The target is an EthD domain-containing protein from Mycobacterium.

Target sequence: MPHAIMLAFTQPTSPESEEAFNDWYSNKHIRDLVTIPGVIAATRYEIAHDVETLPGVGGPEQKYLAIYEIEGETDADLESFAETLRNALTDGTADISVHLDMTRLGASLCLPLTERLERAATTETSPA

Starting antibody Fv (heavy chain H: and light chain L:, each numbered sequentially; target residues have no prefix): VH: QVQLQQSGPELEKPGASVKISCKASGYDFTESSMNWVKQSHGKSLEWIGLINILPDLISYNQKFRGKATLTVDKSSSTAYMDLLSLTSEDSAVYFCARGDLLEPHNFYWGSGTPVTVSS VL: DIELTQSPAIMSASPGEKVTMTCSASSSIDDLHWYQQKSGTSPKRWIYDTSNLASGVPGRFSGSGSGNSYSLTISSVEAEDDATYYCQQGTAFRVTFGSGTKVEIK

Predicted structure:
Amino acid sequence: MPHAIMLAFTQPTSPESEEAFNDWYSNKHIRDLVTIPGVIAATRYEIAHDVETLPGVGGPEQKYLAIYEIEGETDADLESFAETLRNALTDGTADISVHLDMTRLGASLCLPLTERLERAATTETSPA
Amino acid sequence: QVQLQQSGPELEKPGASVKISCKASGYDFTESSMNWVKQSHGKSLEWIGLINILPDLISYNQKFRGKATLTVDKSSSTAYMDLLSLTSEDSAVYFCARGDLLEPHNFYWGSGTPVTVSS
Amino acid sequence: DIELTQSPAIMSASPGEKVTMTCSASSSIDDLHWYQQKSGTSPKRWIYDTSNLASGVPGRFSGSGSGNSYSLTISSVEAEDDATYYCQQGTAFRVTFGSGTKVEIK
Repeated sequence: MPHAIMLAFTQPTSPESEEAFNDWYSNKHIRDLVTIPGVIAATRYEIAHDVETLPGVGGPEQKYLAIYEIEGETDADLESFAETLRNALTDGTADISVHLDMTRLGASLCLPLTERLERAATTETSPA
Repeated sequence: QVQLQQSGPELEKPGASVKISCKASGYDFTESSMNWVKQSHGKSLEWIGLINILPDLISYNQKFRGKATLTVDKSSSTAYMDLLSLTSEDSAVYFCARGDLLEPHNFYWGSGTPVTVSS
Repeated sequence: DIELTQSPAIMSASPGEKVTMTCSASSSIDDLHWYQQKSGTSPKRWIYDTSNLASGVPGRFSGSGSGNSYSLTISSVEAEDDATYYCQQGTAFRVTFGSGTKVEIK
């Protein structure tokens, strides 16, 4: 089974703070977060709002997404991780920049439902 | 304009507890955290902690863990700080302070609440 | 937590003099803020985001700096500038104050 994940949808407080926000997030915040017990890996993404996925289908309003792979197999494990995260945010282990708009912050913990499905390598098959 | 109205002076005995209030007006109470700061006579400003609404989190200076407890009443836009097990070292003026969403560290300050602990 | 060291702790100046005080951080920070406090009063908003003057602050005040080193300068001090000046920095959940610089005029 793949790892559980945490999704963090974020944006800066203003266009003027965006450069400072991205610098802090990419160069400090995700590195701090991977030191938290239970975090395995982290990757940041910019949401491509100028690219329409499907006609008429909307997406999240935030500009950025971070995906964290985390340890955990049950809701109780995720609750334990959430407590660890809250402590790290408030005890100075992984503080939040003032440039992050907390009124538009989205965060979710997710459990995997399937194994990782990969596209199989193409193999020539002979008709019988 | 943000205004922070603090409760009046307190005179207490050692071992007692006190609850200080800070009522905010002029801004959405939930857009910024409320900070609490201690200033003993002739001393510098000492950050006690803050309480944030969204996310609902409280952060303390380690020195004040177990001494101070921060709470809020969202319906009245009022923040509270309880000081427990008072000693003469807790005699100080206590301020609440907060910024706003755009300038979170451009603090507006309350008028201060003097607390005097005497035998 | 980041420590802020203010220097000098106390200074004297005559009206018309230029004064500069410093605030040093134990590690690099994004922005620094300053408050003015007169004896017996609450601190007042003074300089935010390193160099922006709060509303009503006289133009003789300026702030500058980056990284670990920040300063507040008064180009020509006046009697009303007699006060203690505190620097401050923080993140969304952690705040630190400097120990203050007391400016005595005359």

Every structure described here, and every gain, loss or lack of change, was computed rather than measured.

## Candidate 1: H:Leu57 and L:Phe93

The pairing of H:p.Leu57Arg with L:p.Phe93Leu came out far behind the starting design in the prediction. H:Leu57 in CDR-H2 had rested against the target's helical residues Arg86 and Thr90, while L:Phe93 in CDR-L3 had covered Ile96 and Met102. The candidate could not be placed reliably, so its own contacts were unknown. A positive charge beside Arg86 and the loss of an aromatic ring were both plausible liabilities.

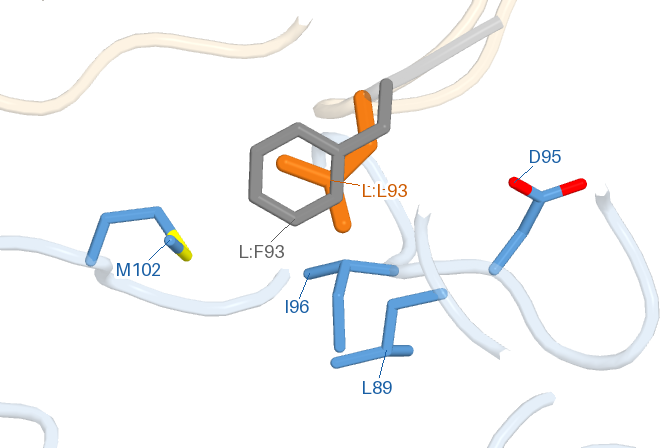
L:p.Phe93Leu near Leu89, Asp95, Ile96 and Met102, with the old side chain gray, the new one orange and the target's residues blue. The close-ups each come from a single predicted structure, whose polar contacts are dashed; the text counts only contacts that most of the models share.

## Candidate 2: L:Asp30 and L:Thr91

Together, L:p.Asp30Tyr and L:p.Thr91Leu were predicted to be very harmful. In the starting design, L:Asp30 in CDR-L1 only grazed His99, and L:Thr91 in CDR-L3 lay against Asp95. Both edits traded a small polar side chain for a larger, greasier one. No dependable binding mode emerged, and the blame could not be divided between them.

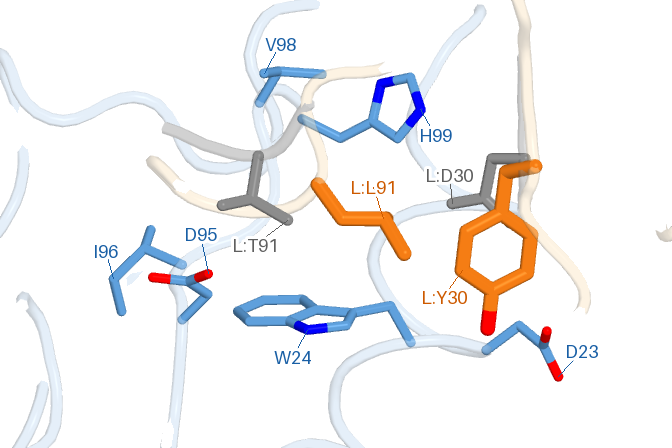
L:p.Asp30Tyr and L:p.Thr91Leu laid onto the earlier design's pose, near Asp23, Trp24, Asp95 and His99.

## Candidate 3: L:Thr91

On its own, L:p.Thr91Val scored far below the starting design. Its position on the target was too uncertain for contacts to be read. Valine has nearly the shape of threonine, with a methyl in place of the hydroxyl, so the result suggested that polarity mattered next to the charged Asp95. Leucine had lacked that hydroxyl too.

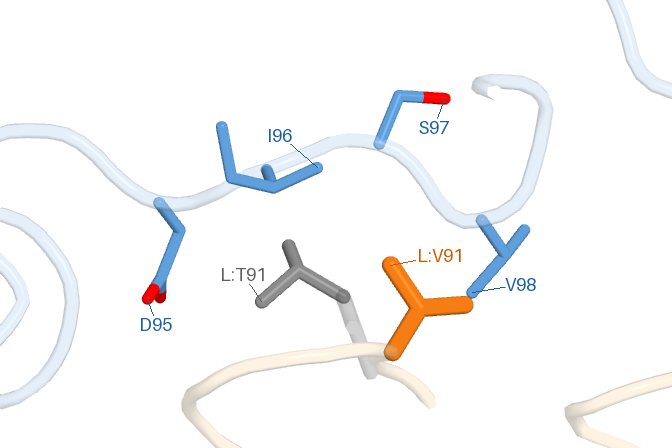
L:p.Thr91Val laid onto the earlier design's pose, beside Asp95, Ile96, Ser97 and Val98.

## Candidate 4: H:Ser33 and L:Ala92

With H:p.Ser33Thr and L:p.Ala92Ile, the antibody was predicted to bind more tightly, and this candidate became the incumbent. L:Ala92 had made a main-chain hydrogen bond with Ile96 and leaned on that residue. Isoleucine kept both interactions and reached Val98 and Met102 as well, engaging three hydrophobic side chains of one target loop. Elsewhere, H:Glu31 picked up Thr103 and H:Leu101 picked up Met102.

H:33 in CDR-H1 had no consistent target contact as either serine or threonine. The isoleucine was therefore the more visible explanation, although the two edits were never separated.

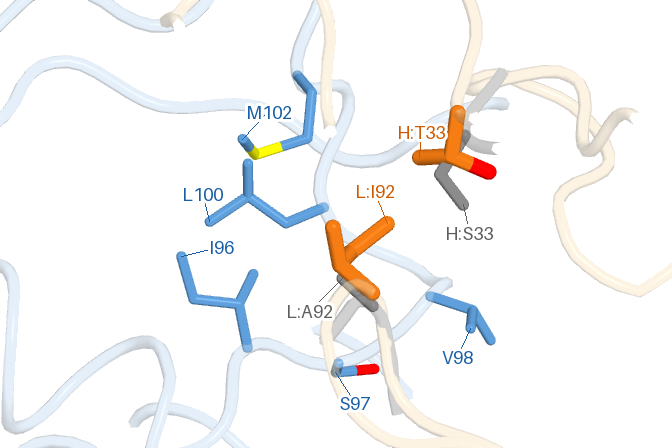
L:p.Ala92Ile and H:p.Ser33Thr, with the target's Ile96, Val98, Leu100 and Met102.

## Candidate 5: H:His105

The CDR-H3 edit H:p.His105Ile was expected to hurt relative to the new incumbent. Histidine and isoleucine both sat against Val98, so the more hydrophobic residue found no new partner, and H:Glu31 lost its contact with Thr103. Perhaps the flat, polar ring supported the loop better than a branched chain did.

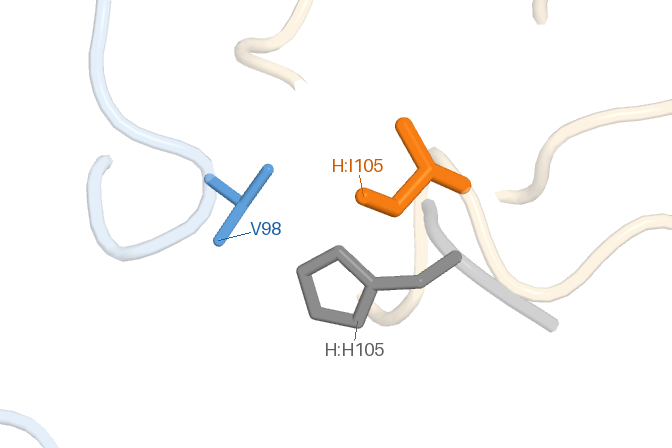
H:p.His105Ile beside the target's Val98.

## Candidate 6: L:Asp31

L:p.Asp31Gly was predicted to be harmless, about level with the incumbent, and was not kept. The aspartate in CDR-L1 had only brushed His99, and glycine made no lasting contact. That peripheral acid apparently contributed little.

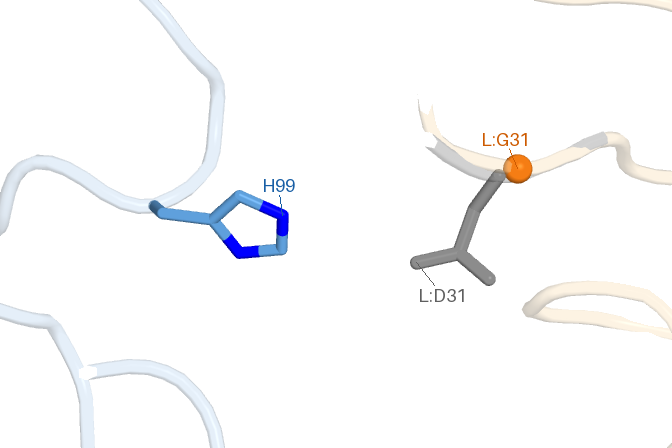
L:p.Asp31Gly near the target's His99.

## Candidate 7: L:Gly90

The candidate carrying L:p.Gly90Gln came out ahead in the prediction and took over as the incumbent. Glycine and glutamine each made only glancing contact with Val98, so the contacts did not explain the gain. Replacing a flexible glycine may have steadied CDR-L3, whose next four residues all met the target.

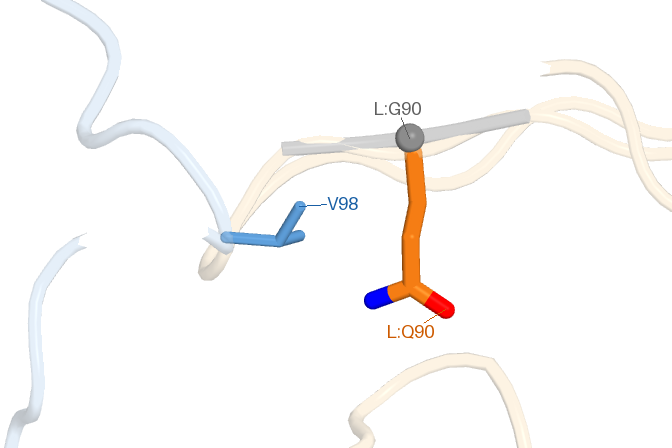
L:p.Gly90Gln near the target's Val98.

## Candidate 8: H:Ser59 and H:Leu101

Combining H:p.Ser59Leu with H:p.Leu101Ile was expected to hurt badly. H:Ser59 in CDR-H2 had hydrogen-bonded to the backbone of Thr90, which a leucine side chain cannot do. H:Leu101 in CDR-H3 had lain against Met102, and isoleucine would branch closer to the main chain there. With no trustworthy model of the complex, either edit could have been responsible.

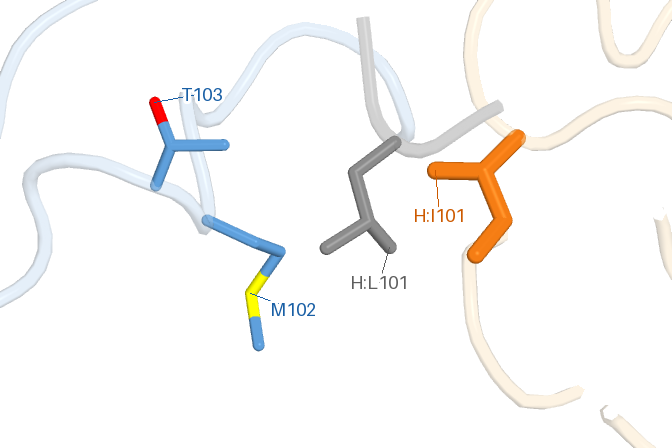
H:p.Leu101Ile beside Met102 and Thr103 of the target.

## Candidate 9: H:Ser59 and H:Leu102

H:p.Ser59Ile plus H:p.Leu102Ala scored far below the incumbent. The isoleucine touched Thr90 but gave up the serine's hydrogen bond. H:Leu102 in CDR-H3 had skimmed Thr13, Asp101 and Thr103, and alanine held none of them. L:Arg94 gained a hydrogen bond to the backbone of Leu89, while H:Glu31 let go of Thr103 and L:Phe93 of Thr90.

Both candidates that removed the H:Ser59 hydroxyl had now fared very poorly. That pointed to its hydrogen bond, though each carried a second edit.

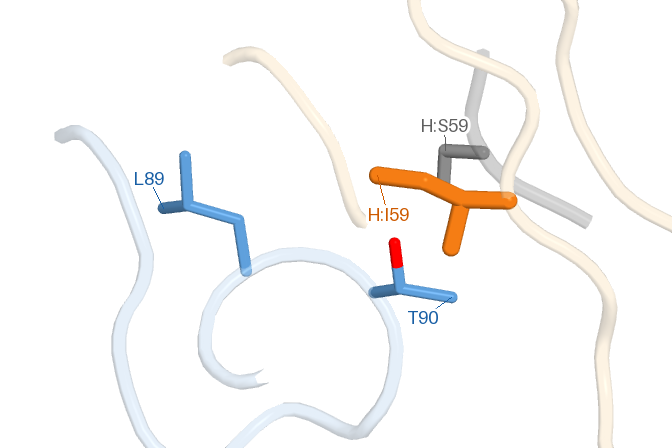
H:p.Ser59Ile beside Leu89 and Thr90 of the target.

## Candidate 10: H:Glu31 and H:Asn106

Making H:p.Glu31Asp and H:p.Asn106Asp together left the prediction essentially unchanged, and the incumbent stayed. The shorter acid at H:31 in CDR-H1 still reached Thr103. H:106 in CDR-H3 had no regular partner on the target before or after, which probably explained why the added charge was tolerated.

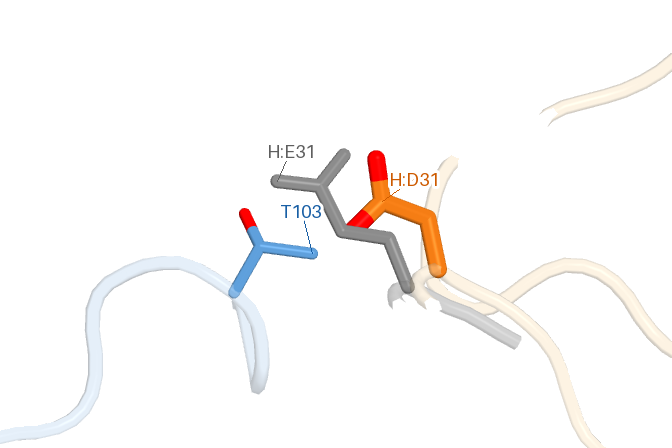
H:p.Glu31Asp beside the target's Thr103.

## Candidate 11: H:Leu57 and L:Ile92

A candidate with H:p.Leu57Met and L:p.Ile92Leu was predicted to bind more weakly than the incumbent. Methionine at H:57 kept Thr90 but exchanged Arg86 for Leu89. Leucine at L:92 preserved the main-chain hydrogen bond and the contacts with Ile96 and Met102, yet missed Val98. H:Glu31 also came away from Thr103. Both edits conserved hydrophobicity, so side-chain shape seemed to matter at one or both sites.

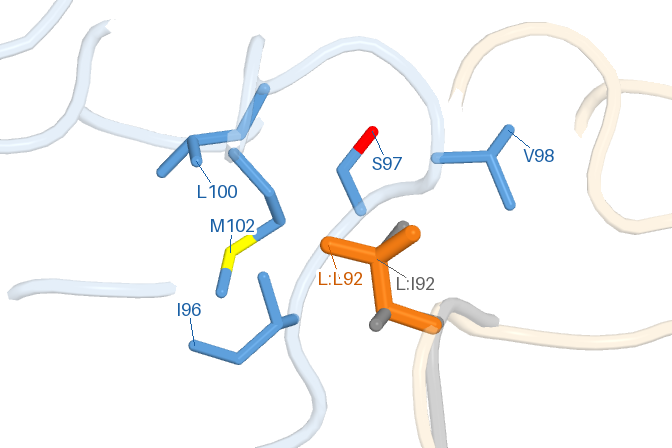
L:p.Ile92Leu among the target's Ile96, Val98, Leu100 and Met102.

## Candidate 12: H:Asn52 and H:Gly99

H:p.Asn52Leu and H:p.Gly99Phe were jointly predicted to be helpful, and both were carried forward in a new incumbent. Glycine at H:99 in CDR-H3 had offered the target nothing, whereas phenylalanine settled against Val98. At H:52 in CDR-H2, leucine only grazed Met102, as asparagine had, but made its surroundings less polar.

The gain came even though H:Pro55 and L:Phe93 both lost contact with Met102. The new ring on Val98 was an attractive explanation, but neither edit was tested alone.

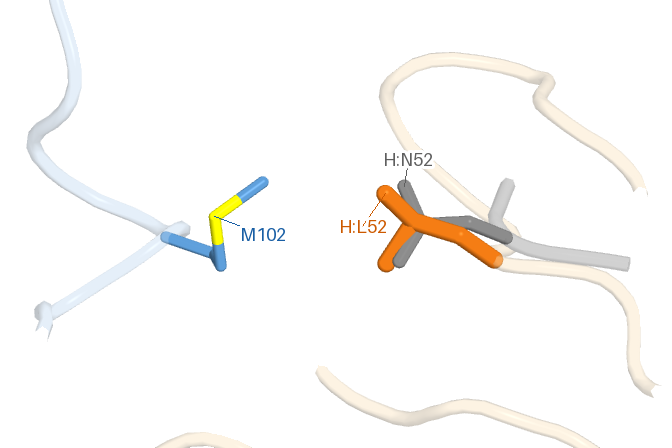
H:p.Asn52Leu near the target's Met102.

## Candidate 13: H:Leu52 and L:Asp30

The prediction put H:p.Leu52Ile with L:p.Asp30Gly far behind the incumbent. Isoleucine lost the leucine's faint contact with Met102. L:Asp30 had brushed Ala20 and His99, and glycine retained only the latter. Such small changes hardly accounted for so large a drop. A branch near the backbone in CDR-H2, or added flexibility in CDR-L1, might have disturbed the loops themselves.

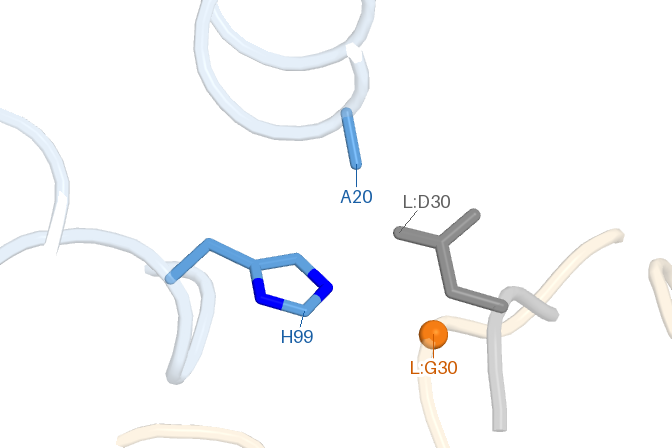
L:p.Asp30Gly near Ala20 and His99 of the target.

## Candidate 14: H:Leu52

The single edit H:p.Leu52Phe scored below the incumbent. Phenylalanine pressed properly against Met102, which leucine had only grazed, and H:Pro55 regained that residue too. H:Leu101, however, lost Thr103. The larger ring may have shifted this stretch of the target away from CDR-H3; more contact with Met102 was not in itself an advantage.

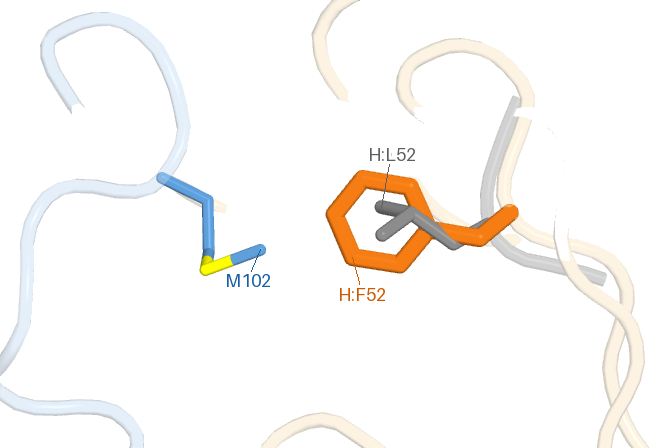
H:p.Leu52Phe beside the target's Met102.

## Candidate 15: H:Leu102 and L:Arg94

Two tyrosines, H:p.Leu102Tyr and L:p.Arg94Tyr, were together predicted to be harmful. L:Arg94 in CDR-L3 had hydrogen-bonded to the backbone of Thr90 and lain along Asp91 and Gly92. Tyrosine touched all three and bonded to the backbone of each, but H:Ser59 lost its own bond to Thr90. At H:102, tyrosine failed to keep the leucine's contact with Thr103.

The extra hydrogen bonds evidently did not compensate. Losing the serine's bond, or the positive charge near Asp91, may have cost more.

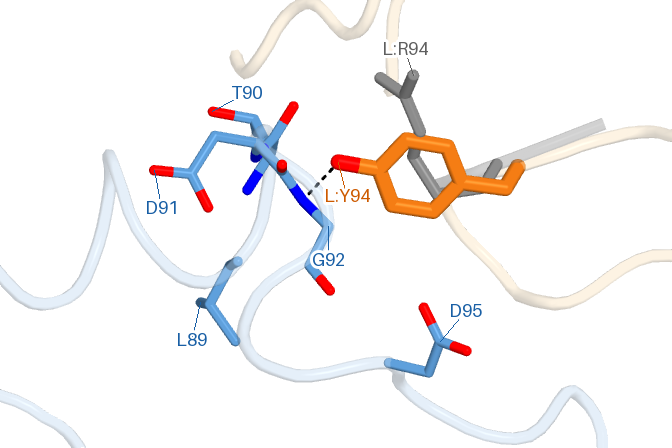
L:p.Arg94Tyr with the target's Leu89, Thr90, Asp91, Gly92 and Asp95.

## Candidate 16: H:Leu101 and L:Arg94

With H:p.Leu101Pro and L:p.Arg94Val, binding was predicted to be much weaker. H:Leu101 had covered Met102 and Thr103, and proline would both shorten that side chain and constrain CDR-H3. Valine could reproduce neither the reach of L:Arg94 nor its side-chain hydrogen bonding near Thr90. The complex could not be modelled with confidence, so these remained chemical inferences.

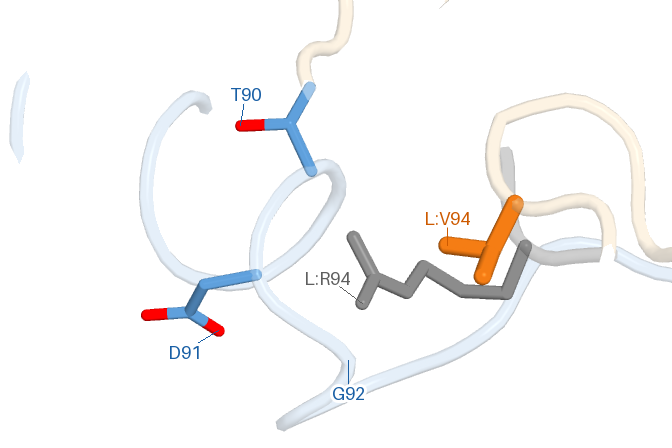
L:p.Arg94Val near Thr90, Asp91 and Gly92 of the target.

## Candidate 17: H:Leu102

H:p.Leu102Ser scored about the same as the incumbent and was not adopted. Serine gave up the leucine's contact with Thr103 at no evident cost. That contact seemed dispensable, which shifted suspicion in candidates 9 and 15 toward the edits at H:Ser59 and L:Arg94, although alanine and tyrosine need not behave like serine.

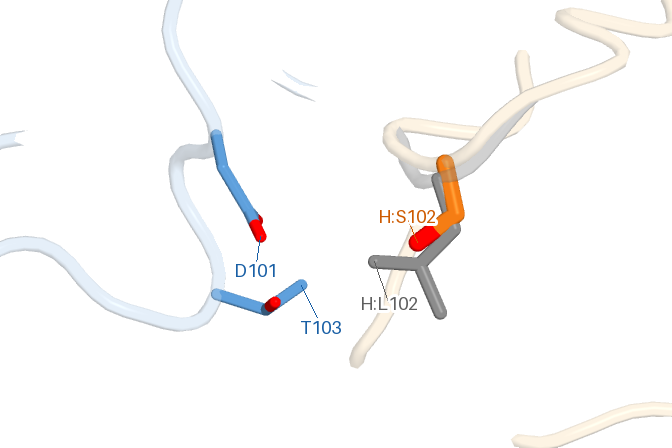
H:p.Leu102Ser near Asp101 and Thr103 of the target.

## What this target wants from a binder

The best design was candidate 12, which came out far ahead of the start in the prediction and had a confidently modelled interface. It carried H:p.Ser33Thr, H:p.Asn52Leu, H:p.Gly99Phe, L:p.Gly90Gln and L:p.Ala92Ile.

Final sequence: VH: QVQLQQSGPELEKPGASVKISCKASGYDFTESTMNWVKQSHGKSLEWIGLILILPDLISYNQKFRGKATLTVDKSSSTAYMDLLSLTSEDSAVYFCARFDLLEPHNFYWGSGTPVTVSS VL: DIELTQSPAIMSASPGEKVTMTCSASSSIDDLHWYQQKSGTSPKRWIYDTSNLASGVPGRFSGSGSGNSYSLTISSVEAEDDATYYCQQQTIFRVTFGSGTKVEIK

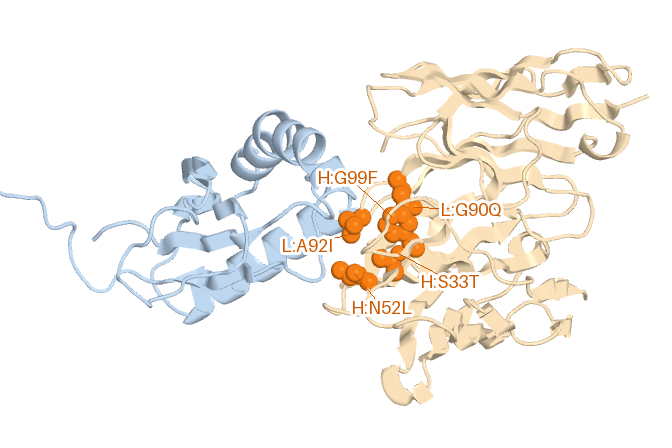
The whole final complex, with the target pale blue, the binder pale orange and the side chains that differ from the start as orange spheres.

The predictions favored well-fitted hydrophobic side chains along the target loop from Ile96 to Thr103. L:Ile92 spanned Ile96, Val98 and Met102 while keeping its main-chain hydrogen bond, H:Phe99 met Val98, and H:Leu101 covered Met102 and Thr103. On the helical side, H:Leu57 rested on Arg86, and the ring of L:Phe93 linked Leu89 and Thr90 with Ile96.

They also favored keeping the polar residues beside that patch: H:Ser59 and L:Arg94 as hydrogen-bond partners for the Thr90 backbone, and L:Thr91 next to Asp95. Among single edits, glutamine was preferred to glycine at L:90, histidine to isoleucine at H:105, and leucine to phenylalanine at H:52. The margins were more forgiving, accepting glycine at L:31, serine at H:102, and aspartates at H:31 and H:106.

The clearest thing to avoid was a nonpolar residue at L:91. Replacing H:Leu57, H:Ser59, H:Leu101, L:Asp30, L:Phe93 or L:Arg94 also looked risky, though that evidence came only from paired edits. Extra bulk or extra hydrogen bonds were not favored when they came at the expense of contacts already in place.